Q: The target is a MarR family protein from Weissella: MTNREELFMTAYMDVVEKFMQLNRRAVTTQFQDYKHAEVETVALVGQLDQPNVTELAEATGMTRGGVTKLMNKLVEKDLVVAFQKPANKKERYFRLTESGEELNRRHEALHNDIYARDEAIFATLSDTELNQMLAFAQTLTDHFDDRLQQDKD

The starting design is a 64-residue minibinder: MSIKEKYKKKREKIVKRAKELLESGELTLDELEDFQAMAYIYHVKSGVGIAALYELDQIKDKLQ

Where do they meet?

A: The binder's second helix lies against target Phe19, Met20, Arg24, Val27 and His36. Its third helix covers target Lys35, His36, Ala37 and Glu40 and reaches Leu44, Met62 and Leu70. Every complex here is modelled, and every outcome is predicted rather than measured.

Q: Does Y40E, in the second helix, make a stronger or weaker predicted binder?

A: A stronger one, and it becomes the working design. Binder Tyr40 lay against target Val27, Phe31, Val39, Glu40 and His107. The glutamate gives up most of that and hydrogen-bonds to target His36. The new bond may outweigh the cost of sitting near the target's own, similarly charged Glu40.

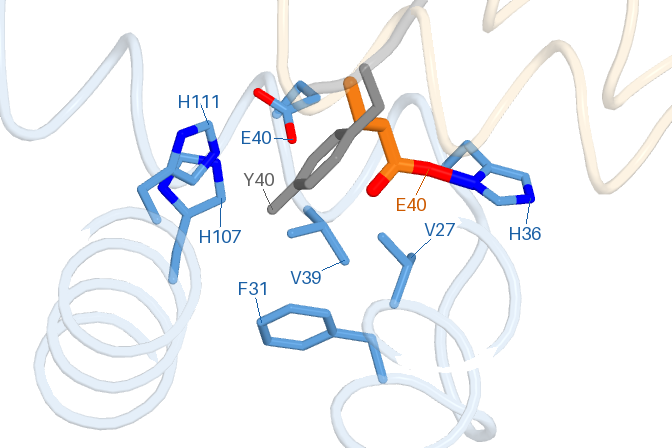
Y40E, with the old side chain gray, the new one orange, and target residues including Val27, His36 and Glu40 blue. The close-ups each come from a single predicted structure, whose polar contacts are dashed; some don't hold up in repeat predictions, and the text doesn't count them.

Q: How does predicted affinity change with S24K and V44F?

A: It rises sharply, and both edits are kept. Neither binder position, 24 in the first helix or 44 in the second, touches the target steadily before or after. Binder Glu33 gains a salt bridge to target Arg24 while other contacts are lost, which does not readily explain so large a gain.

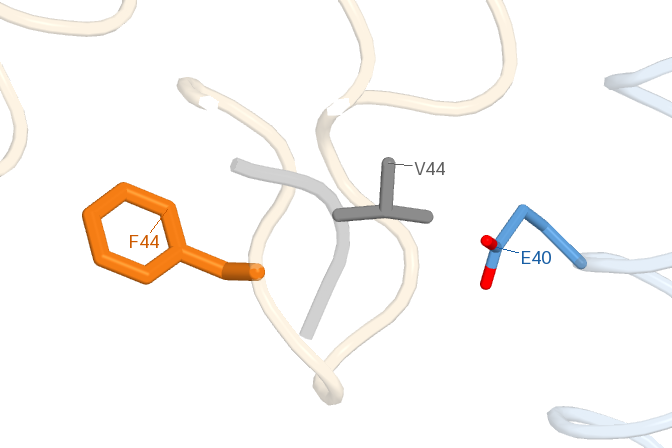
V44F beside target Glu40.

Q: Is complex formation favoured or disfavoured by D30Y with E33W?

A: Strongly disfavoured in the prediction. In the second helix, binder Asp30 had a backbone hydrogen bond with target Arg24, and Glu33 had the salt bridge. Tyr30 makes no lasting contact, and Trp33 merely rests against the arginine. Removing two acids beside a positive charge is a plausible cause.

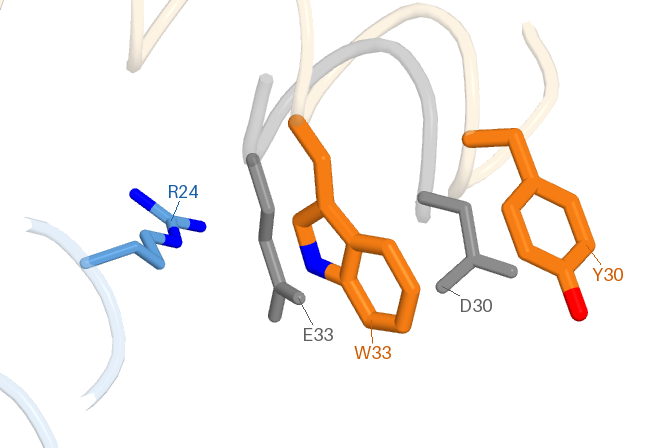
D30Y and E33W near target Arg24.

Q: Would Q36H with A37G bind more or less strongly than the working design?

A: Far less strongly, by prediction. Binder Gln36 lay against target His36, and Ala37 grazed target Met20, Asn23 and Arg24. The variant cannot be placed reliably, so its contacts are unknown. Glycine may loosen the second helix, but either edit could be responsible.

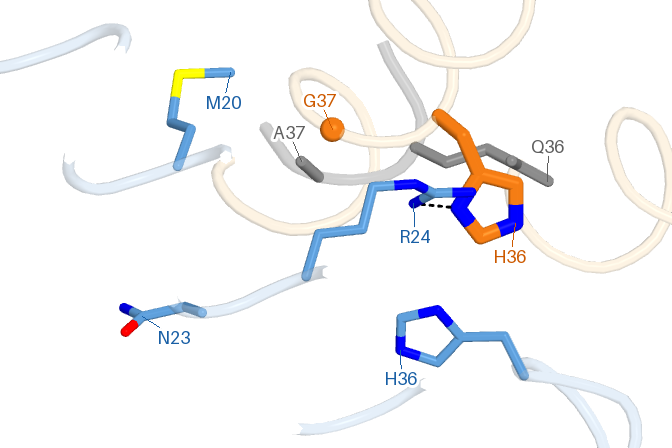
Q36H and A37G with target Met20, Asn23, Arg24 and His36.

Q: What do D30Y and D57T do to predicted affinity?

A: It falls steeply, leaving no dependable arrangement of the complex. Binder Asp57, in the third helix, hydrogen-bonded to the backbone of target His36 and Ala37, a job for which uncharged, branched threonine is probably ill suited. Binder Asp30, a partner of target Arg24, is replaced too, so the cause is not isolated.

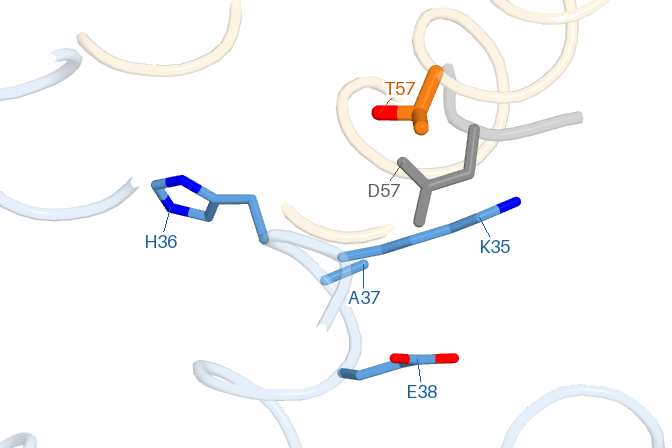
D57T with target Lys35, His36, Ala37 and Glu38.

Q: Do E40Y and Q58E favour the complex or disfavour it?

A: They are predicted to disfavour it heavily, and the binder's placement is uncertain. Restoring tyrosine removes the glutamate that bonded to target His36, undoing an earlier gain. Binder Gln58, in the third helix, had no stable contact, and its share is unknown.

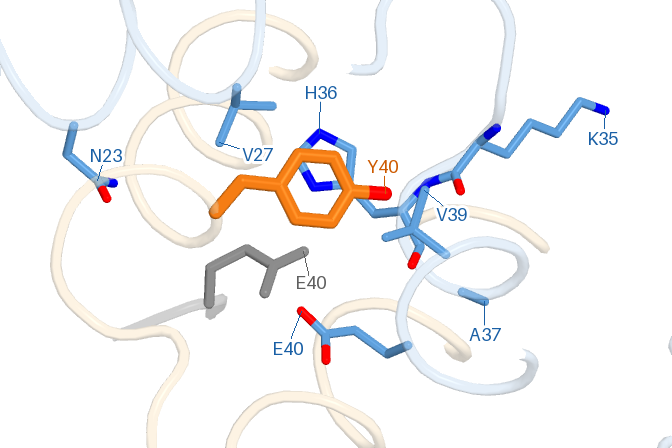
E40Y, overlaid on the earlier design's pose, near target Val27, His36 and Glu40.

Q: Is Y42A expected to strengthen or weaken binding?

A: To weaken it greatly, with no trustworthy bound structure. Binder Tyr42 touched target Phe19 and Asp118 at the start but has no steady contact in the working design, so contacts do not explain this. Its ring might help support the second helix within the fold.

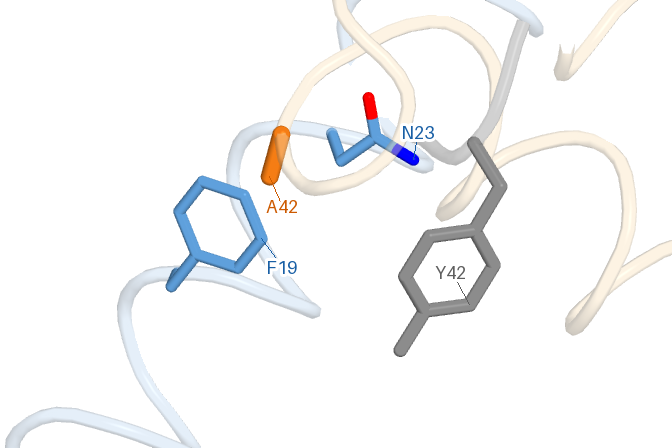
Y42A, overlaid on the earlier design's pose, with target Phe19 and Asn23.

Q: Which way does predicted affinity move with L53I?

A: It falls. Binder Leu53, in the third helix, fits against target His36, Ala37 and Glu40, whereas isoleucine reaches only the first two. Binder Gln36 also shifts from target His36 to Val27. The two side chains are the same size, so the position of the branch seems to matter.

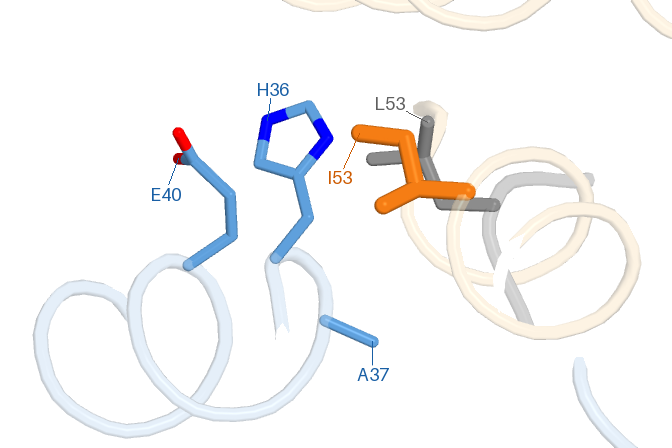
L53I against target His36, Ala37 and Glu40.

Q: And is the complex favoured by L53Y?

A: It is strongly disfavoured in the model, which finds no convincing way to seat the binder. Tyrosine may be too bulky for the space leucine fills. Together with the isoleucine result, this suggests that the patch selects for shape as well as hydrophobicity.

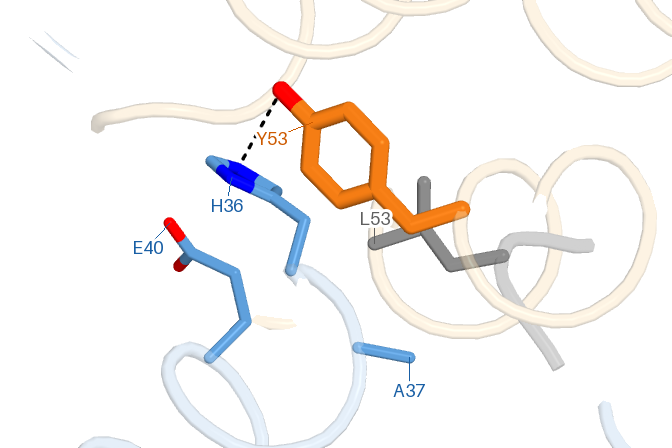
L53Y with target His36, Ala37 and Glu40.

Q: Do Y7F, K10L and E55Q give a stronger binder or a weaker one?

A: A much weaker predicted binder, with no reliable placement. Binder Tyr7 and Lys10 in the first helix and Glu55 in the third had no persistent target contacts, so the interface offers no explanation. An effect on the binder's own fold is possible.

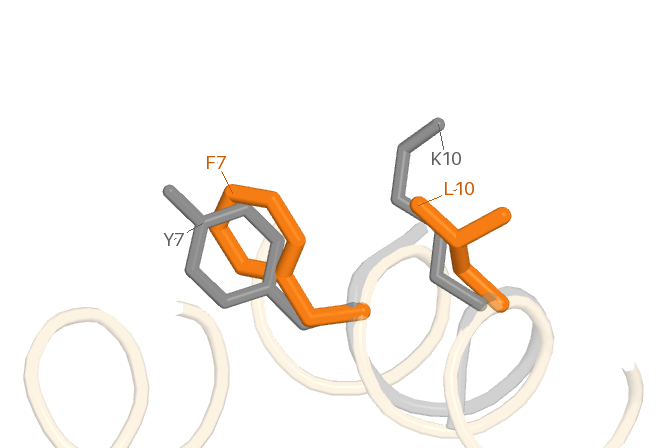
Y7F and K10L, overlaid on the earlier design's pose, with no target residue near enough to draw.

Q: What happens to predicted affinity with K16E, K45Y and V48N?

A: It rises, and all three join the working design. Binder position 16, in the first helix, stays out of steady contact. Tyr45, in the second, now brushes target Asp118, while loop residue 48 loses its light touch on target Ala59 and Thr60. Binder Phe44 gains contact with target Tyr115. That aromatic pairing may help, though no single edit can be credited.

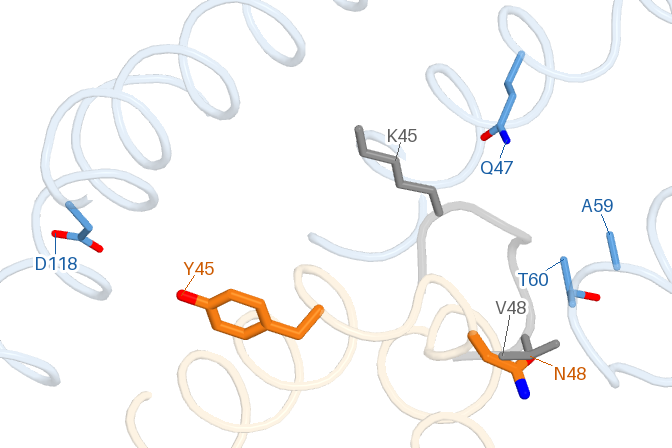
V48N and K45Y with target Gln47, Ala59, Thr60 and Asp118.

Q: Do E40R, Y54D and D61E help or hinder complex formation?

A: They are predicted to hinder it. Binder Arg40 still touches target His36 but lacks the hydrogen bond. In the third helix, Asp54 loses tyrosine's reach to target Leu70 and puts a charge beside nonpolar target Ala37 and Met62. Binder Glu61 preserves the salt bridge to target Lys35, making the other two edits likelier causes.

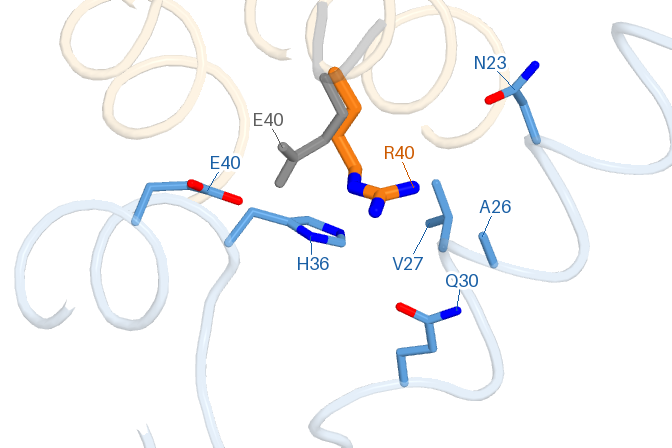
E40R among target residues including Val27, His36 and Glu40.

Q: Is the design with H43K and D61W a tighter or looser binder?

A: Far looser, as computed. Binder Lys43, in the second helix, exchanges histidine's hydrogen bond to target Glu40 for a salt bridge, which looks reasonable. Trp61, however, gives up the salt bridge to target Lys35 and finds no steady replacement. That may be the larger cost, although the edits are not separated.

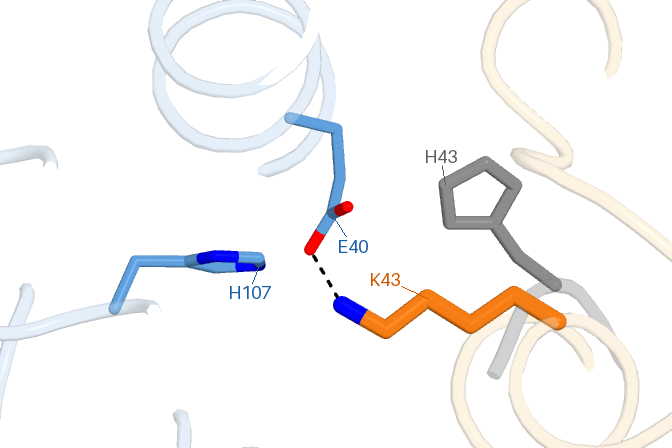
H43K with target Glu40 and His107.

Q: How does predicted affinity respond to E33R, A37K and E40Q?

A: It drops. Binder Arg33 loses the salt bridge to target Arg24, and Lys37 puts a positive charge beside that arginine, where alanine had fitted. Binder Gln40 hydrogen-bonds to target Glu40 instead of His36. Poorer charge matching around target Arg24 probably contributes.

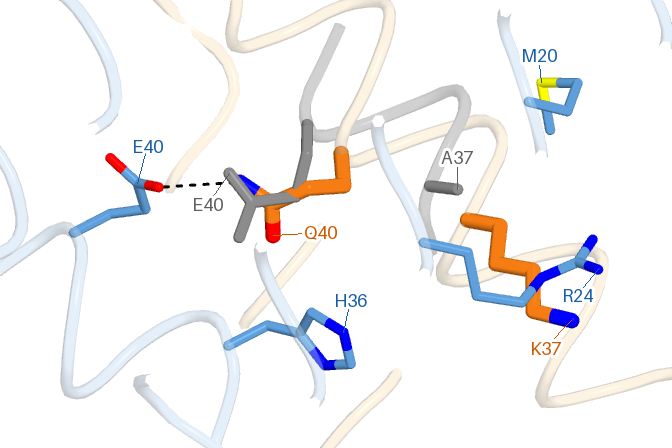
E40Q and A37K with target Met20, Arg24, His36 and Glu40.

Q: Is association favoured or disfavoured by E33F, F44Y and A51G?

A: Greatly disfavoured, the model suggests. Binder Phe33 lies against target Arg24 and Thr28 but cannot form the salt bridge. Tyr44 retains target His111 and Tyr115 but loses Ile114. Gly51 gains a backbone-to-backbone hydrogen bond with target Thr60, yet may destabilise the third helix. Any of the three could contribute.

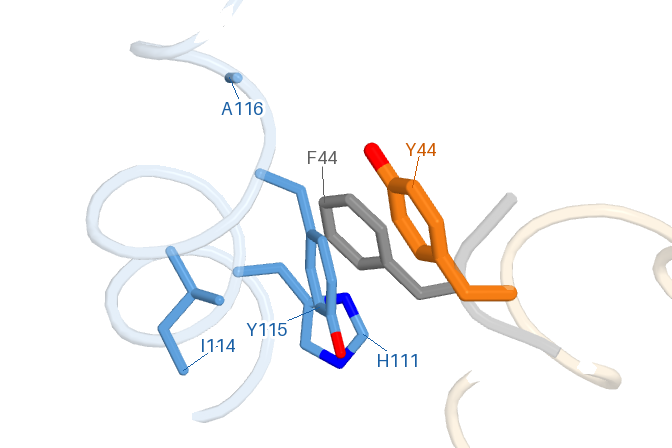
F44Y with target His111, Ile114, Tyr115 and Ala116.

Q: Does I41W make a stronger binder than the working design, or a weaker one?

A: Neither; predicted binding is about equal, so isoleucine stays. Binder Ile41, in the second helix, touches target Phe19 and Asn23, while tryptophan keeps only Phe19. There seems to be room for a larger hydrophobic group, but no reward for it.

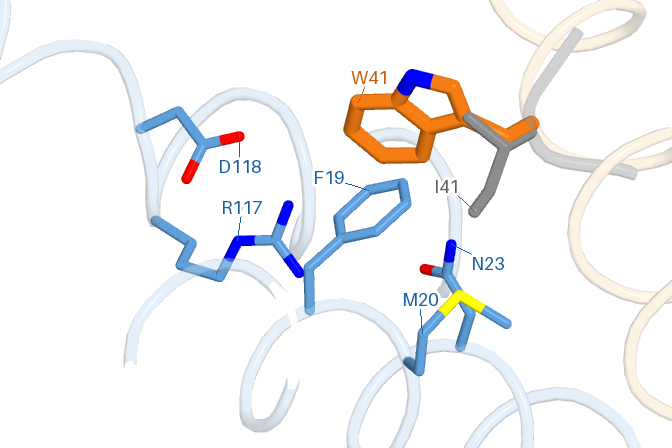
I41W near target residues including Phe19, Met20 and Asn23.

Q: What change in predicted affinity follows E40Y with F44D?

A: A decline. Binder Tyr40 reaches target Val27 and hydrogen-bonds to target Glu40, but the bond to His36 is gone. Binder Asp44 only skims target His111 and Tyr115, where phenylalanine nestled against both and Ile114. A short, charged side chain probably suits that largely nonpolar patch poorly, though both edits may cost something.

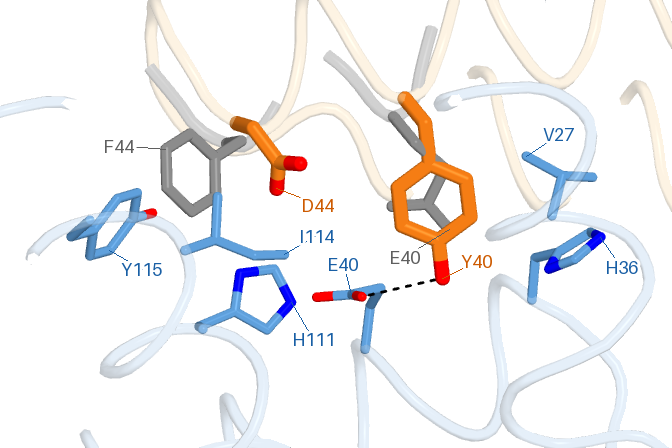
E40Y and F44D with target Val27, His36, Glu40, His111, Ile114 and Tyr115.

Q: Does H43L favour or disfavour the complex?

A: Neither; predicted formation is about unchanged, and histidine is retained. Binder Leu43 still rests on target Glu40 without histidine's hydrogen bond, while binder Gln36 gains one to target His36. Either the lost bond matters little or the new one compensates.

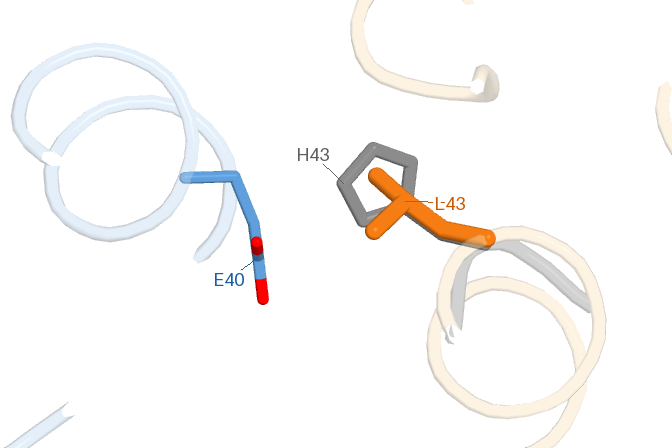
H43L beside target Glu40.

Q: Is the Q36F variant a stronger or weaker binder?

A: Much weaker in the prediction, and its position on the target is unresolved. Binder Gln36 sits against target His36, which binder Glu40, Leu53 and Asp57 also surround. A rigid ring may not fit there, which would agree with the earlier design containing Q36H.

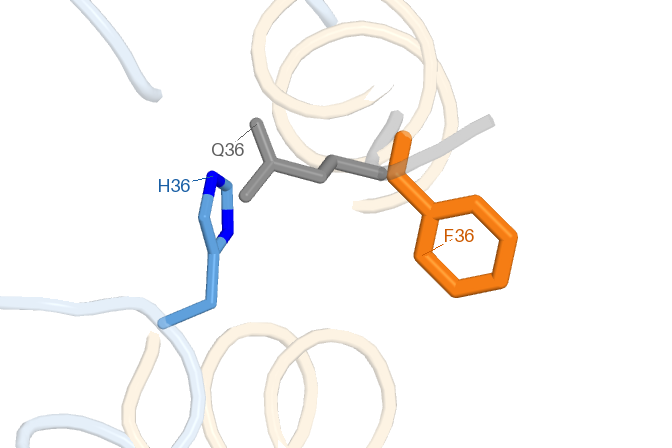
Q36F, overlaid on the earlier design's pose, beside target His36.

Q: Which design comes out best overall?

A: The one carrying K16E, S24K, Y40E, V44F, K45Y and V48N. It is predicted to bind far better than the start, with a confidently modelled interface. Its sequence is: MSIKEKYKKKREKIVERAKELLEKGELTLDELEDFQAMAEIYHFYSGNGIAALYELDQIKDKLQ

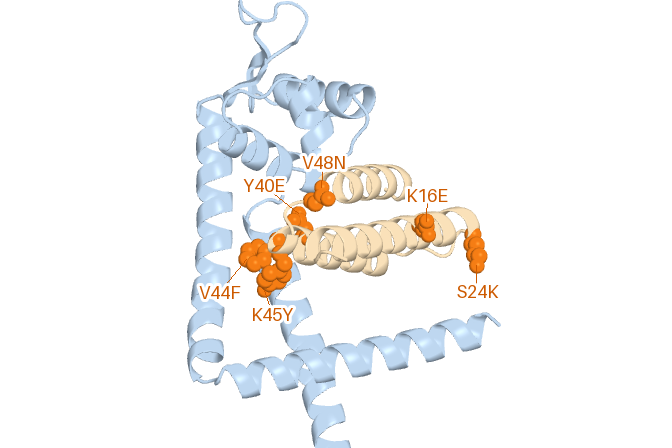
The whole final complex, with the target pale blue, the binder pale orange and side chains that differ from the start as orange spheres.

Q: What does this target want from a binder?

A: The predictions favour a close fit around target His36, made by binder Gln36, a hydrogen-bonding Glu40, Leu53, and Asp57 engaging the target backbone. Single edits support the first three, while the case for Asp57 rests on its contacts and a paired edit.

They also favour acids facing the target's positive charges, with binder Glu33 and Asp34 at Arg24 and Asp61 at Lys35. Hydrophobic side chains complete the interface: binder Phe44 on target His111, Ile114 and Tyr115, binder Ile50 on target Leu44, and binder Tyr54 on target Met62 and Leu70. Binder position 41 tolerates tryptophan, and 43 tolerates leucine.

The predictions argue against a ring at binder position 36, isoleucine or tyrosine at 53, and trimming Tyr42 to alanine, even though it lacks a steady contact. Less certainly, because those edits came in groups, they discourage removing the acids, placing positive charge beside target Arg24, and swapping the aromatics at binder positions 44 and 54 for aspartate.